# Two binder helices against a restriction enzyme specificity subunit

An exposed tyrosine, with a glutamate beside it and a lysine one helical turn along, gives this target site its character: an aromatic ring set among opposite charges. It belongs to restriction endonuclease subunit S from *Helicobacter pylori*, possibly one domain of the full protein. In type I restriction enzymes, this subunit recognises the DNA sequence.

Target sequence: MDALTTPLNWQRVRLGDILELLTDYHANGSYELLKNNVTLLKHVDFAIMIRTTNFENNDFKNDLIYINKKAYEFLSKSKVFAGDILVNKIANAGTAYFMPKLNQPVSLGMNLFLLRIKPDYNNFFIFKQIANYERVLKTFANGSATKTITKNVIKNLLIPLPPP

Starting binder, 85 residues: MTRKELIYLLIKMLVDEHAAKYKAIKKEEKKAIKKYKKILKRNGVEKEIAEKIIDDAKQRFEEAKNQLDNKYFLVVNDLRVLAKQ

The two are predicted to dock like this:
């Protein structure tokens, strides 16, 4: 059910008010700190750095980018778990993904927002509601100089919730 | 000059280029925020609404800086990996 077809008796809440977490890769430090503490590896190591291409290709096994354990712990603000919602910042800005369970620790890639829903709400339901905003988010991104969306755009999405 | 030395010289050039472009974005941000504040005051925009508009502009500039950072990080990362081979 999308925002255009939501029954009139459903309440609409601001996404920012039901998020436990909204973050990205850059929350972990300055460019200099990230450059000095993170190396991206093309060979298997402790954690997968999840990227848009993994979802776009439906491929979580081949041509993965990895980081070592030290980098994984350095990027502590953007550790990713199954059931998290990821949203493209740029290049297909506004597309949302639902994070599957993988067999390794997962760290957030550079071009994604990480959204974690408060435990009182159903993650998959909220994911579907965010996905219904894809065309609106792409319009917003296309109207900006950088072709990106911001945290404020995400926070201000109105999420329809069914009556108690 | 060795291959490794050449790679590190290229990295230094990229670090300097990033710093210059980052400084330019900061200068553009200062200029834009000052202009937005002037326009909002001239048009009598309510304080809380004006603050929200300014915050949105700051987030757009923050994202521009983040995208610049990502571009240079990826190239420097690849060069550092190459230099160790």
């Amino acid at each position: 059910m999308d925002a255009l077809t939501t029954p009139l008796n459903w309440q609409r809440v601001r996404l920012g008010d039901i998020l436990e977490l909204l973050t990205d890769y850059h929350a972990n430090g300055s460019y200099e700190l990230l450059k000095n503490n993170v190396t991206l590896l093309k060979h298997v190591d402790f954690a997968i750095m999840i990227r848009t291409t993994n979802f776009e290709n439906n491929d979580f096994k081949n041509d993965l980018i990895y980081i070592n354990k030290k980098a994984y712990e350095f990027l502590s603000k953007s550790k990713v778990f199954a059931g998290d919602i990821l949203v493209n910042k740029i290049a297909n800005a506004g597309t949302a993904y639902f994070m599957p369970k993988l067999n390794q620790p997962v760290s957030l890639g550079m071009n994604l927002f990480l959204l974690r829903i408060k435990p009182d709400y159903n993650n998959f339901f909220i994911f579907k509601q965010i996905a219904n905003y894809e065309r609106v988010l792409k319009t917003f991104a296309n109207g900006s100089a950088t072709k990106t969306i911001t945290k404020n755009v995400i926070k201000n999405l109105l999420i329809p919730l069914p009556p108690p | 000059m060795t291959r490794k030395e050449l790679i590190y010289l290229l990295i230094k050039m990229l670090v300097d280029e990033h710093a210059a472009k980052y400084k330019a974005i900061k200068k553009e941000e200062k200029k834009a925020i000052k202009k937005y504040k002037k326009i909002l005051k001239r048009n009598g925009v309510e304080k809380e609404i004006a603050e929200k508009i300014i915050d949105d502009a700051k987030q757009r500039f923050e994202e521009a800086k983040n995208q610049l950072d990502n571009k240079y990080f990826l190239v420097v990362n690849d060069l550092r990996v190459l230099a160790k081979q």

The structures were modelled, and every change in binding was a prediction, not a measurement.

The tyrosine is target Tyr31, its neighbours Glu32 and Lys35. Around them lie a greasy patch (Leu34, Val38, Leu40, Met110), a polar edge at Asn152, and Lys89 close to Asp24. In the starting model, most contacts came from the binder's helix 2. Phe73 covered the greasy patch, Asn77 and Arg80 hydrogen-bonded to the target backbone, Glu63 paired with Lys89, and Asp55, Asp56 and Gln59 reached Asn152. Helix 1 contributed His18, against Tyr31.

## F73Y

The first replacement put tyrosine at binder position 73, in helix 2. Phe73 had packed on Leu34, Lys35, Val38, Leu40 and Met110 of the target.

Scoring of F73Y against the target placed it far below the starting design in predicted binding, so Phe73 stayed. Tyr73 still packed on Lys35, Leu40 and Met110 and gained a hydrogen bond to the backbone of Val38, but its packing on Leu34 was gone. The likely reason is that an added polar hydroxyl suits this largely greasy patch poorly.

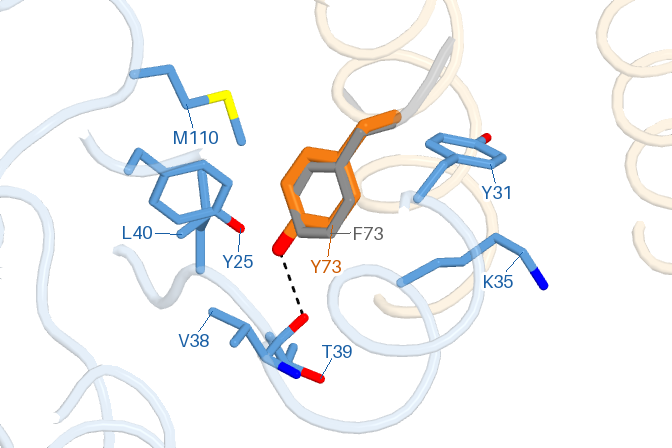
Close-up of F73Y, with the old side chain in gray, the new one in orange and target residues including Lys35, Val38, Leu40 and Met110 in blue. Here and below, any dashes link polar atoms that lie close in one sampled model; the description keeps to bonds found in a majority of the models.

## N66Q

Asn66, also in helix 2, packed on target His26. Glutamine keeps the same amide group on a longer side chain.

The binder with N66Q was predicted to be a weaker hit than the current lead, still the starting design, and was not kept. Gln66 held its place against His26 and added a hydrogen bond to Lys89. The contacts therefore don't explain the loss; perhaps the longer side chain simply fits less well.

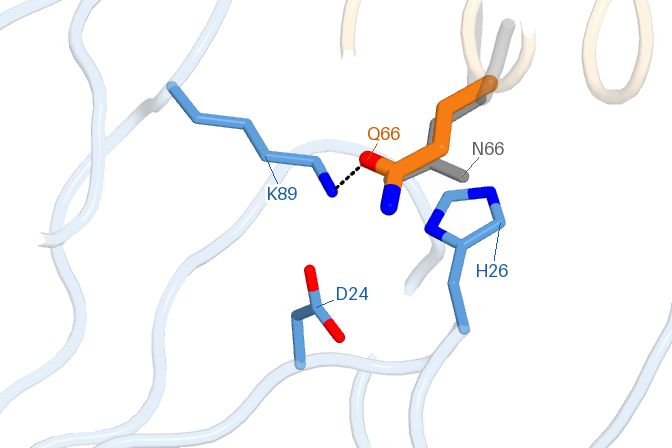
Close-up of N66Q, with target residues Asp24, His26 and Lys89.

## H18R

In helix 1, His18 rested against target Tyr31. The replacement was arginine, which is longer and carries a full positive charge.

The H18R variant was set against the current lead, and its predicted binding to the target was found to be superior. It became the new lead. Arg18 packed on the same Tyr31, with no new partner, so the contacts alone say little about the gain. A larger side chain may cover more of the tyrosine ring.

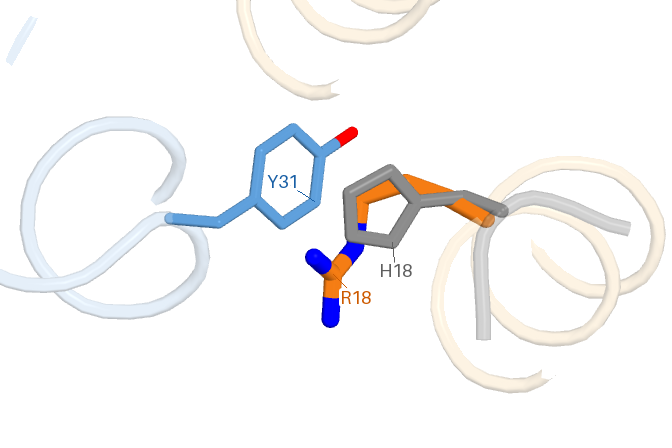
Close-up of H18R, with target residue Tyr31.

## D56N

Asp56 sits in helix 2 near the polar edge of the site. In the current lead it made only slight contact with target Thr150 and Asn152. Asparagine is nearly the same size but uncharged.

Scoring of D56N placed it level with the current lead in predicted binding, and Asp56 was retained. Asn56 formed a hydrogen bond to Asn152. That bond brought no visible benefit, perhaps because the charge at this position matters little to a neutral neighbour.

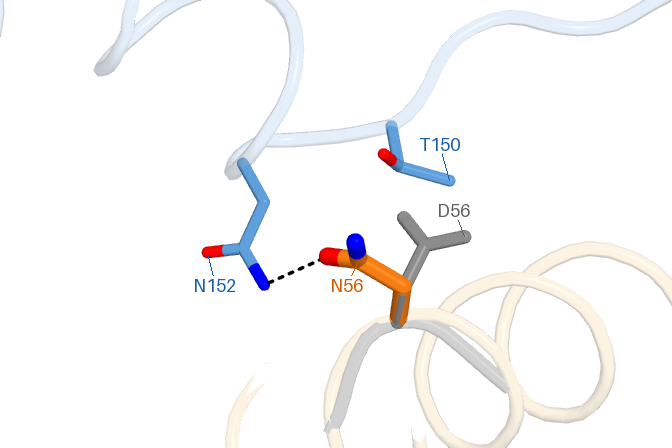
Close-up of D56N, with target residues Thr150 and Asn152.

## F73N

Position 73 came up again, this time with asparagine, which is smaller and polar. Phe73 still packed on Leu34, Lys35, Val38, Leu40 and Met110.

The binder with F73N was predicted to be a much weaker hit than the current lead, and the phenylalanine remained. The model gave no reliable placement for this variant, so its contacts can't be described. Like tyrosine, asparagine brings polarity to a greasy patch, and it also gives up the aromatic ring.

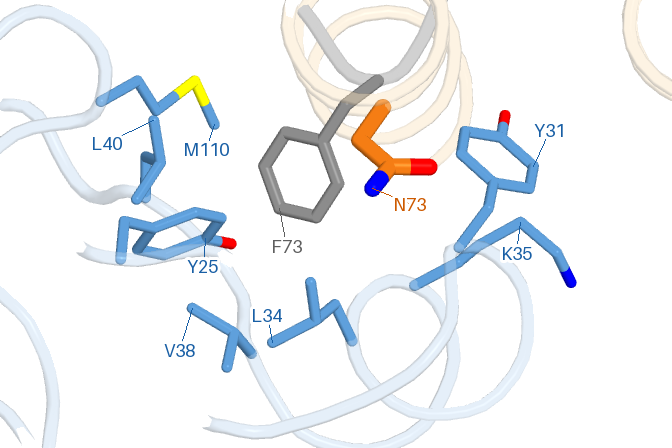
Close-up of F73N, the variant laid onto the earlier design's pose, with target residues including Leu34, Val38, Leu40 and Met110.

## L9A

Leu9, in helix 1, had no steady contact with the target. Alanine trims it to a single methyl group.

The L9A variant was set against the current lead, and its predicted binding was found to be indistinguishable. Leu9 was kept. Ala9 made no steady contact either, which fits a position that has little direct part in the interface.

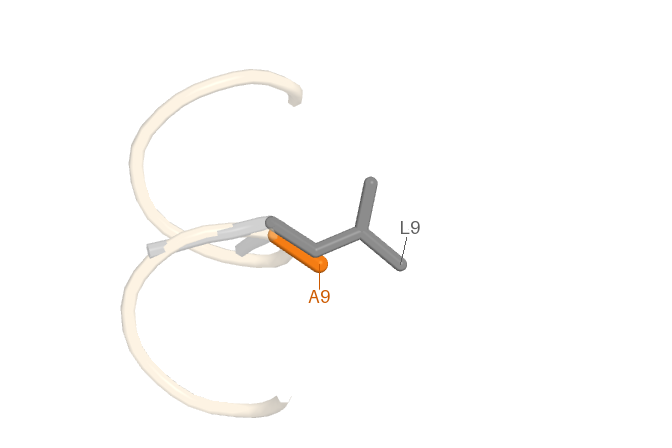
Close-up of L9A, where no target residue is close enough to be drawn.

## N77I

Asn77, in helix 2, packed on target Leu40 and hydrogen-bonded to its backbone. Isoleucine is similar in bulk but can't make that bond through its side chain.

Scoring of N77I placed it far below the current lead in predicted binding, and it was dropped. Ile77 had no steady target contact. Losses appeared elsewhere too: binder Val15 left Lys35, Phe73 left Leu34, and Arg80 lost its hydrogen bond to the backbone of Lys35. Losing the polar amide is the likeliest starting point.

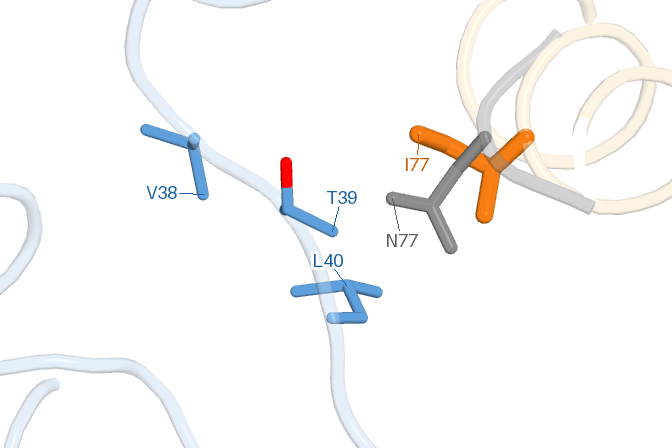
Close-up of N77I, with target residues Val38, Thr39 and Leu40.

## N77K

The same asparagine, with the same contacts to Leu40, was next replaced by lysine, which is longer and positively charged.

The binder with N77K was predicted to be a far weaker hit than the current lead, so Asn77 stayed. No dependable pose emerged, and the new contacts are unknown. Lysine can hydrogen-bond, so polarity alone may not be enough here; its length or charge may be at fault.

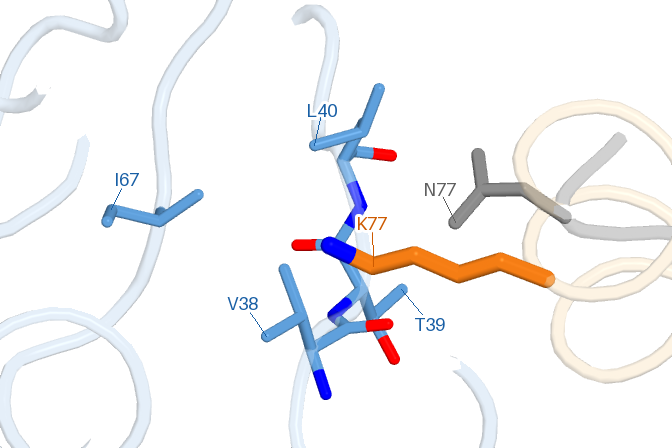
Close-up of N77K, the variant laid onto the earlier design's pose, with target residues Val38, Thr39, Leu40 and Ile67.

## R18E

Arg18, carried in the current lead, packed on target Tyr31. Glutamate reverses its charge.

The R18E variant was set against the current lead, and its predicted binding was found to be far inferior. Arg18 was retained. Glu18 still packed on Tyr31 and even hydrogen-bonded to it, while Phe73 gained contact with the same tyrosine. Against that, Val15 lost Lys35, Tyr72 lost Tyr31 and Phe73 lost Leu34. One plausible reason is that the new negative charge found no basic partner on the target.

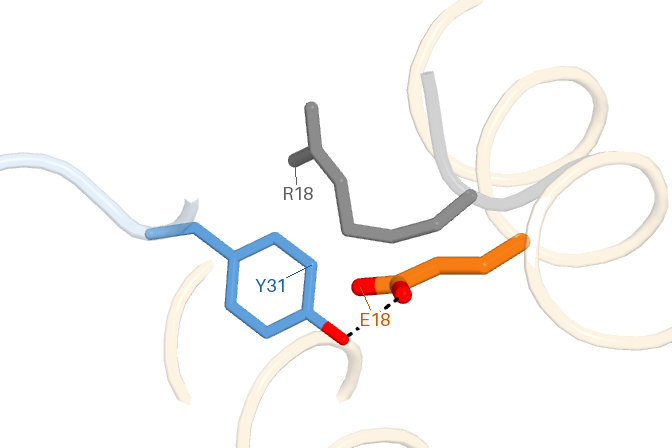
Close-up of R18E, with target residue Tyr31.

## V76L

Val76, in helix 2, packed on target Lys35. Leucine is just as greasy but one carbon larger.

Scoring of V76L placed it below the current lead in predicted binding, and valine was kept. Leu76 left Lys35 and only grazed Tyr31. Val15 also lost Lys35, Tyr72 lost Tyr31 and Phe73 lost Leu34. With greasiness unchanged, the extra size probably disturbed a close fit.

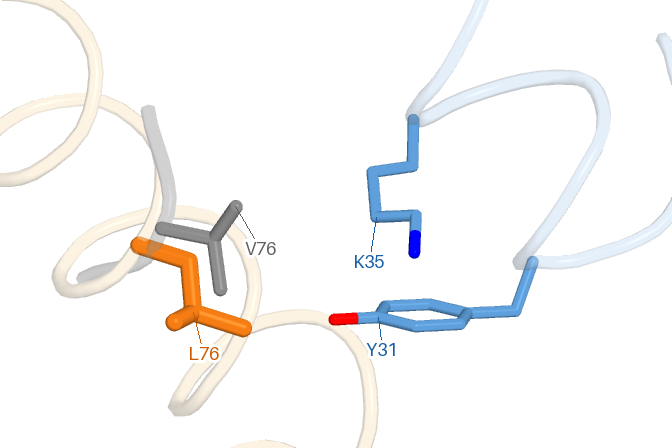
Close-up of V76L, with target residues Tyr31 and Lys35.

## E63R

Glu63, in helix 2, formed a salt bridge with target Lys89, although it also sat close to the like-charged Asp24. Arginine reverses the charge.

The binder with E63R was predicted to be a far weaker hit than the current lead, and Glu63 stayed. Arg63 packed on Ile90 and Thr148 instead. The simplest reading is that the lost salt bridge outweighed the new packing.

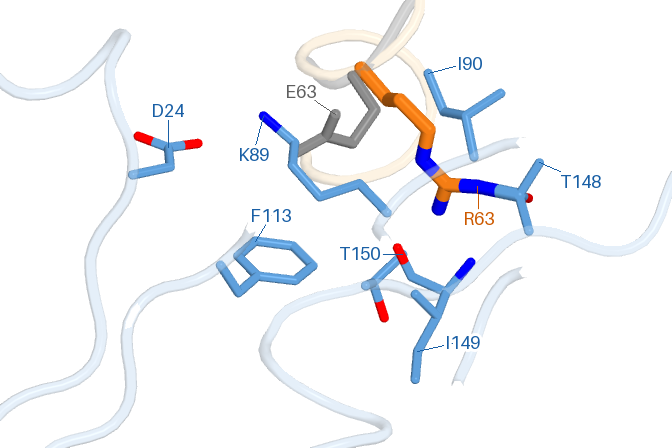
Close-up of E63R, with target residues including Asp24, Lys89, Ile90 and Thr148.

## V15D

Val15, in helix 1, packed on target Lys35. Aspartate is close in size but negatively charged.

The V15D variant was set against the current lead, and its predicted binding was found to be superior. It became the new lead, carrying Asp15 alongside Arg18. Asp15 still packed on Lys35, now with a salt bridge to it, and hydrogen-bonded to Tyr31. It also lay near the like-charged Glu32. The pairing with Lys35 probably more than paid for that repulsion.

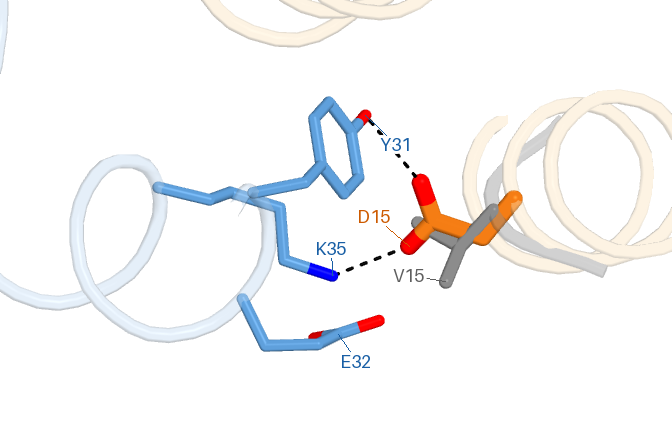
Close-up of V15D, with target residues Tyr31, Glu32 and Lys35.

## E63R, in the Asp15 background

The charge reversal at position 63 was repeated in the new lead, where Glu63 still bridged to Lys89 and sat near Asp24.

Scoring of E63R placed it below the current lead in predicted binding, and Glu63 was kept again. Arg63 packed only on Thr148. The drop was smaller than before, but the direction was the same, as expected if the salt bridge to Lys89 is useful in both backgrounds.

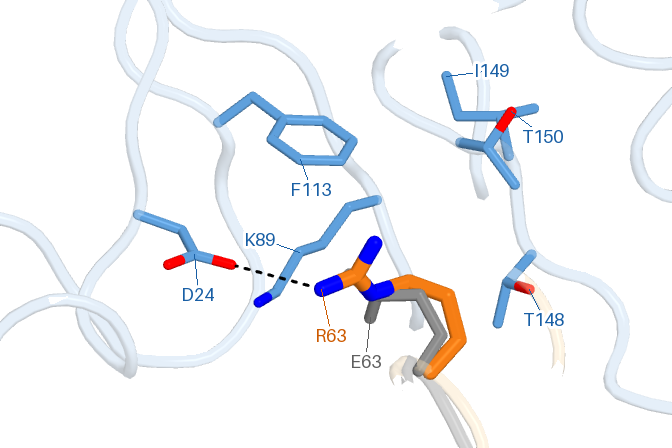
Close-up of E63R in the later lead, with target residues including Asp24, Lys89 and Thr148.

## R18W

Arg18 packed on target Tyr31. Tryptophan exchanges its charge for a large aromatic surface.

The binder with R18W was predicted to be a comparable hit to the current lead, and Arg18 was retained. Trp18 packed on Tyr31 as well. Elsewhere, the backbone of Asn66 gained a hydrogen bond to His26, and Arg80 packed on Lys35. The result suggests that a large side chain can serve here without a positive charge.

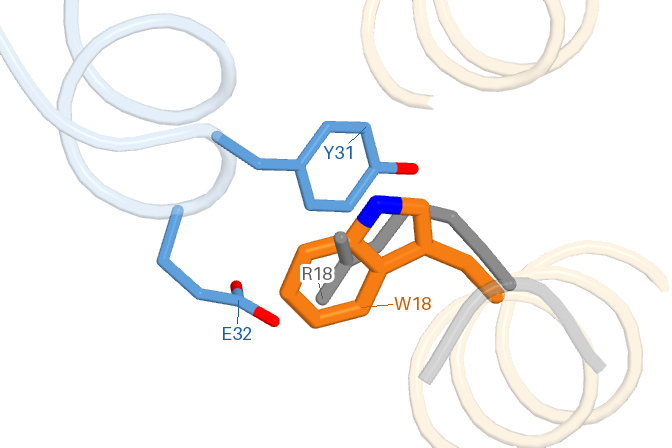
Close-up of R18W, with target residues Tyr31 and Glu32.

## Q67H

Gln67, in helix 2, packed on target Ile90. Histidine offers a ring of roughly similar size.

The Q67H variant was set against the current lead, and its predicted binding was found to be indistinguishable. Gln67 remained. His67 packed on Ile90 too, and Asn70 gained a hydrogen bond to the backbone of Met110. Keeping the contact with Ile90 may be why little changed.

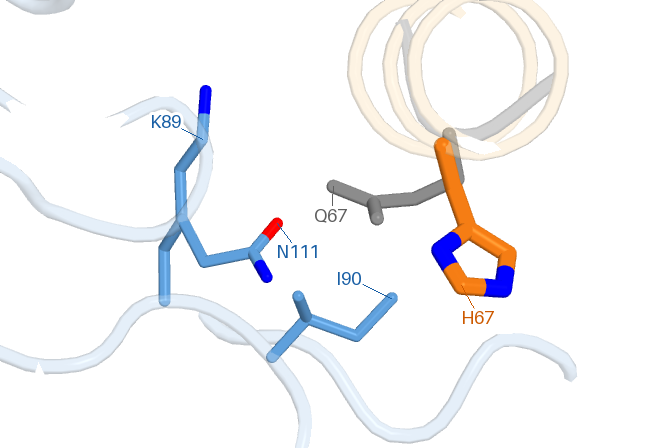
Close-up of Q67H, with target residues Lys89, Ile90 and Asn111.

## The final design

The best design overall was the starting binder with H18R/V15D, predicted to bind far better than the start. Its modelled interface was confident.

Final sequence: MTRKELIYLLIKMLDDERAAKYKAIKKEEKKAIKKYKKILKRNGVEKEIAEKIIDDAKQRFEEAKNQLDNKYFLVVNDLRVLAKQ

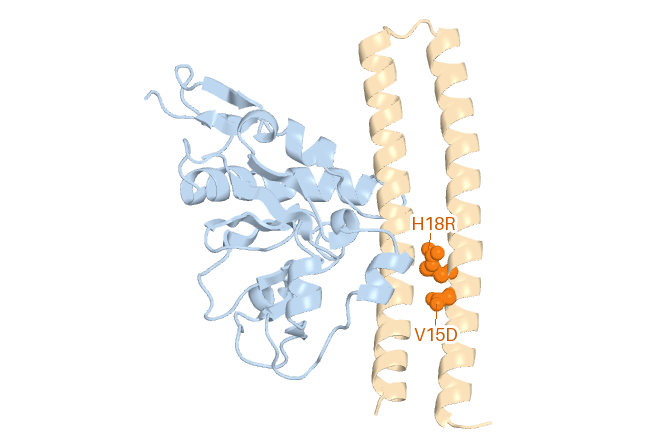
The whole final complex, with the target in pale blue, the binder in pale orange and the side chains that differ from the start as orange spheres.

## What this target wants from a binder

The predictions favor a greasy aromatic at position 73, over the patch formed by Leu34, Val38, Leu40 and Met110; both polar replacements there fell far behind. Position 77 favors asparagine beside Leu40, since neither greasy isoleucine nor charged lysine could stand in for it. Valine at 76 and asparagine at 66 each did better than a slightly longer relative, which hints at limited room.

Charge should answer charge. An acid at 63 suits Lys89, and an acid at 15 suits Lys35 despite nearby Glu32. At 18, facing Tyr31, a large side chain is favored: arginine improved on histidine and tryptophan matched arginine, whereas glutamate did badly even with a hydrogen bond. A new contact is thus no guarantee of stronger predicted binding.

Positions 9, 56 and 67 tolerated the one replacement each received, so they look like places for freedom rather than gain. Asp55, Gln59, Asn70 and Arg80 also make polar contacts in the final model, but none was varied, and their importance remains open.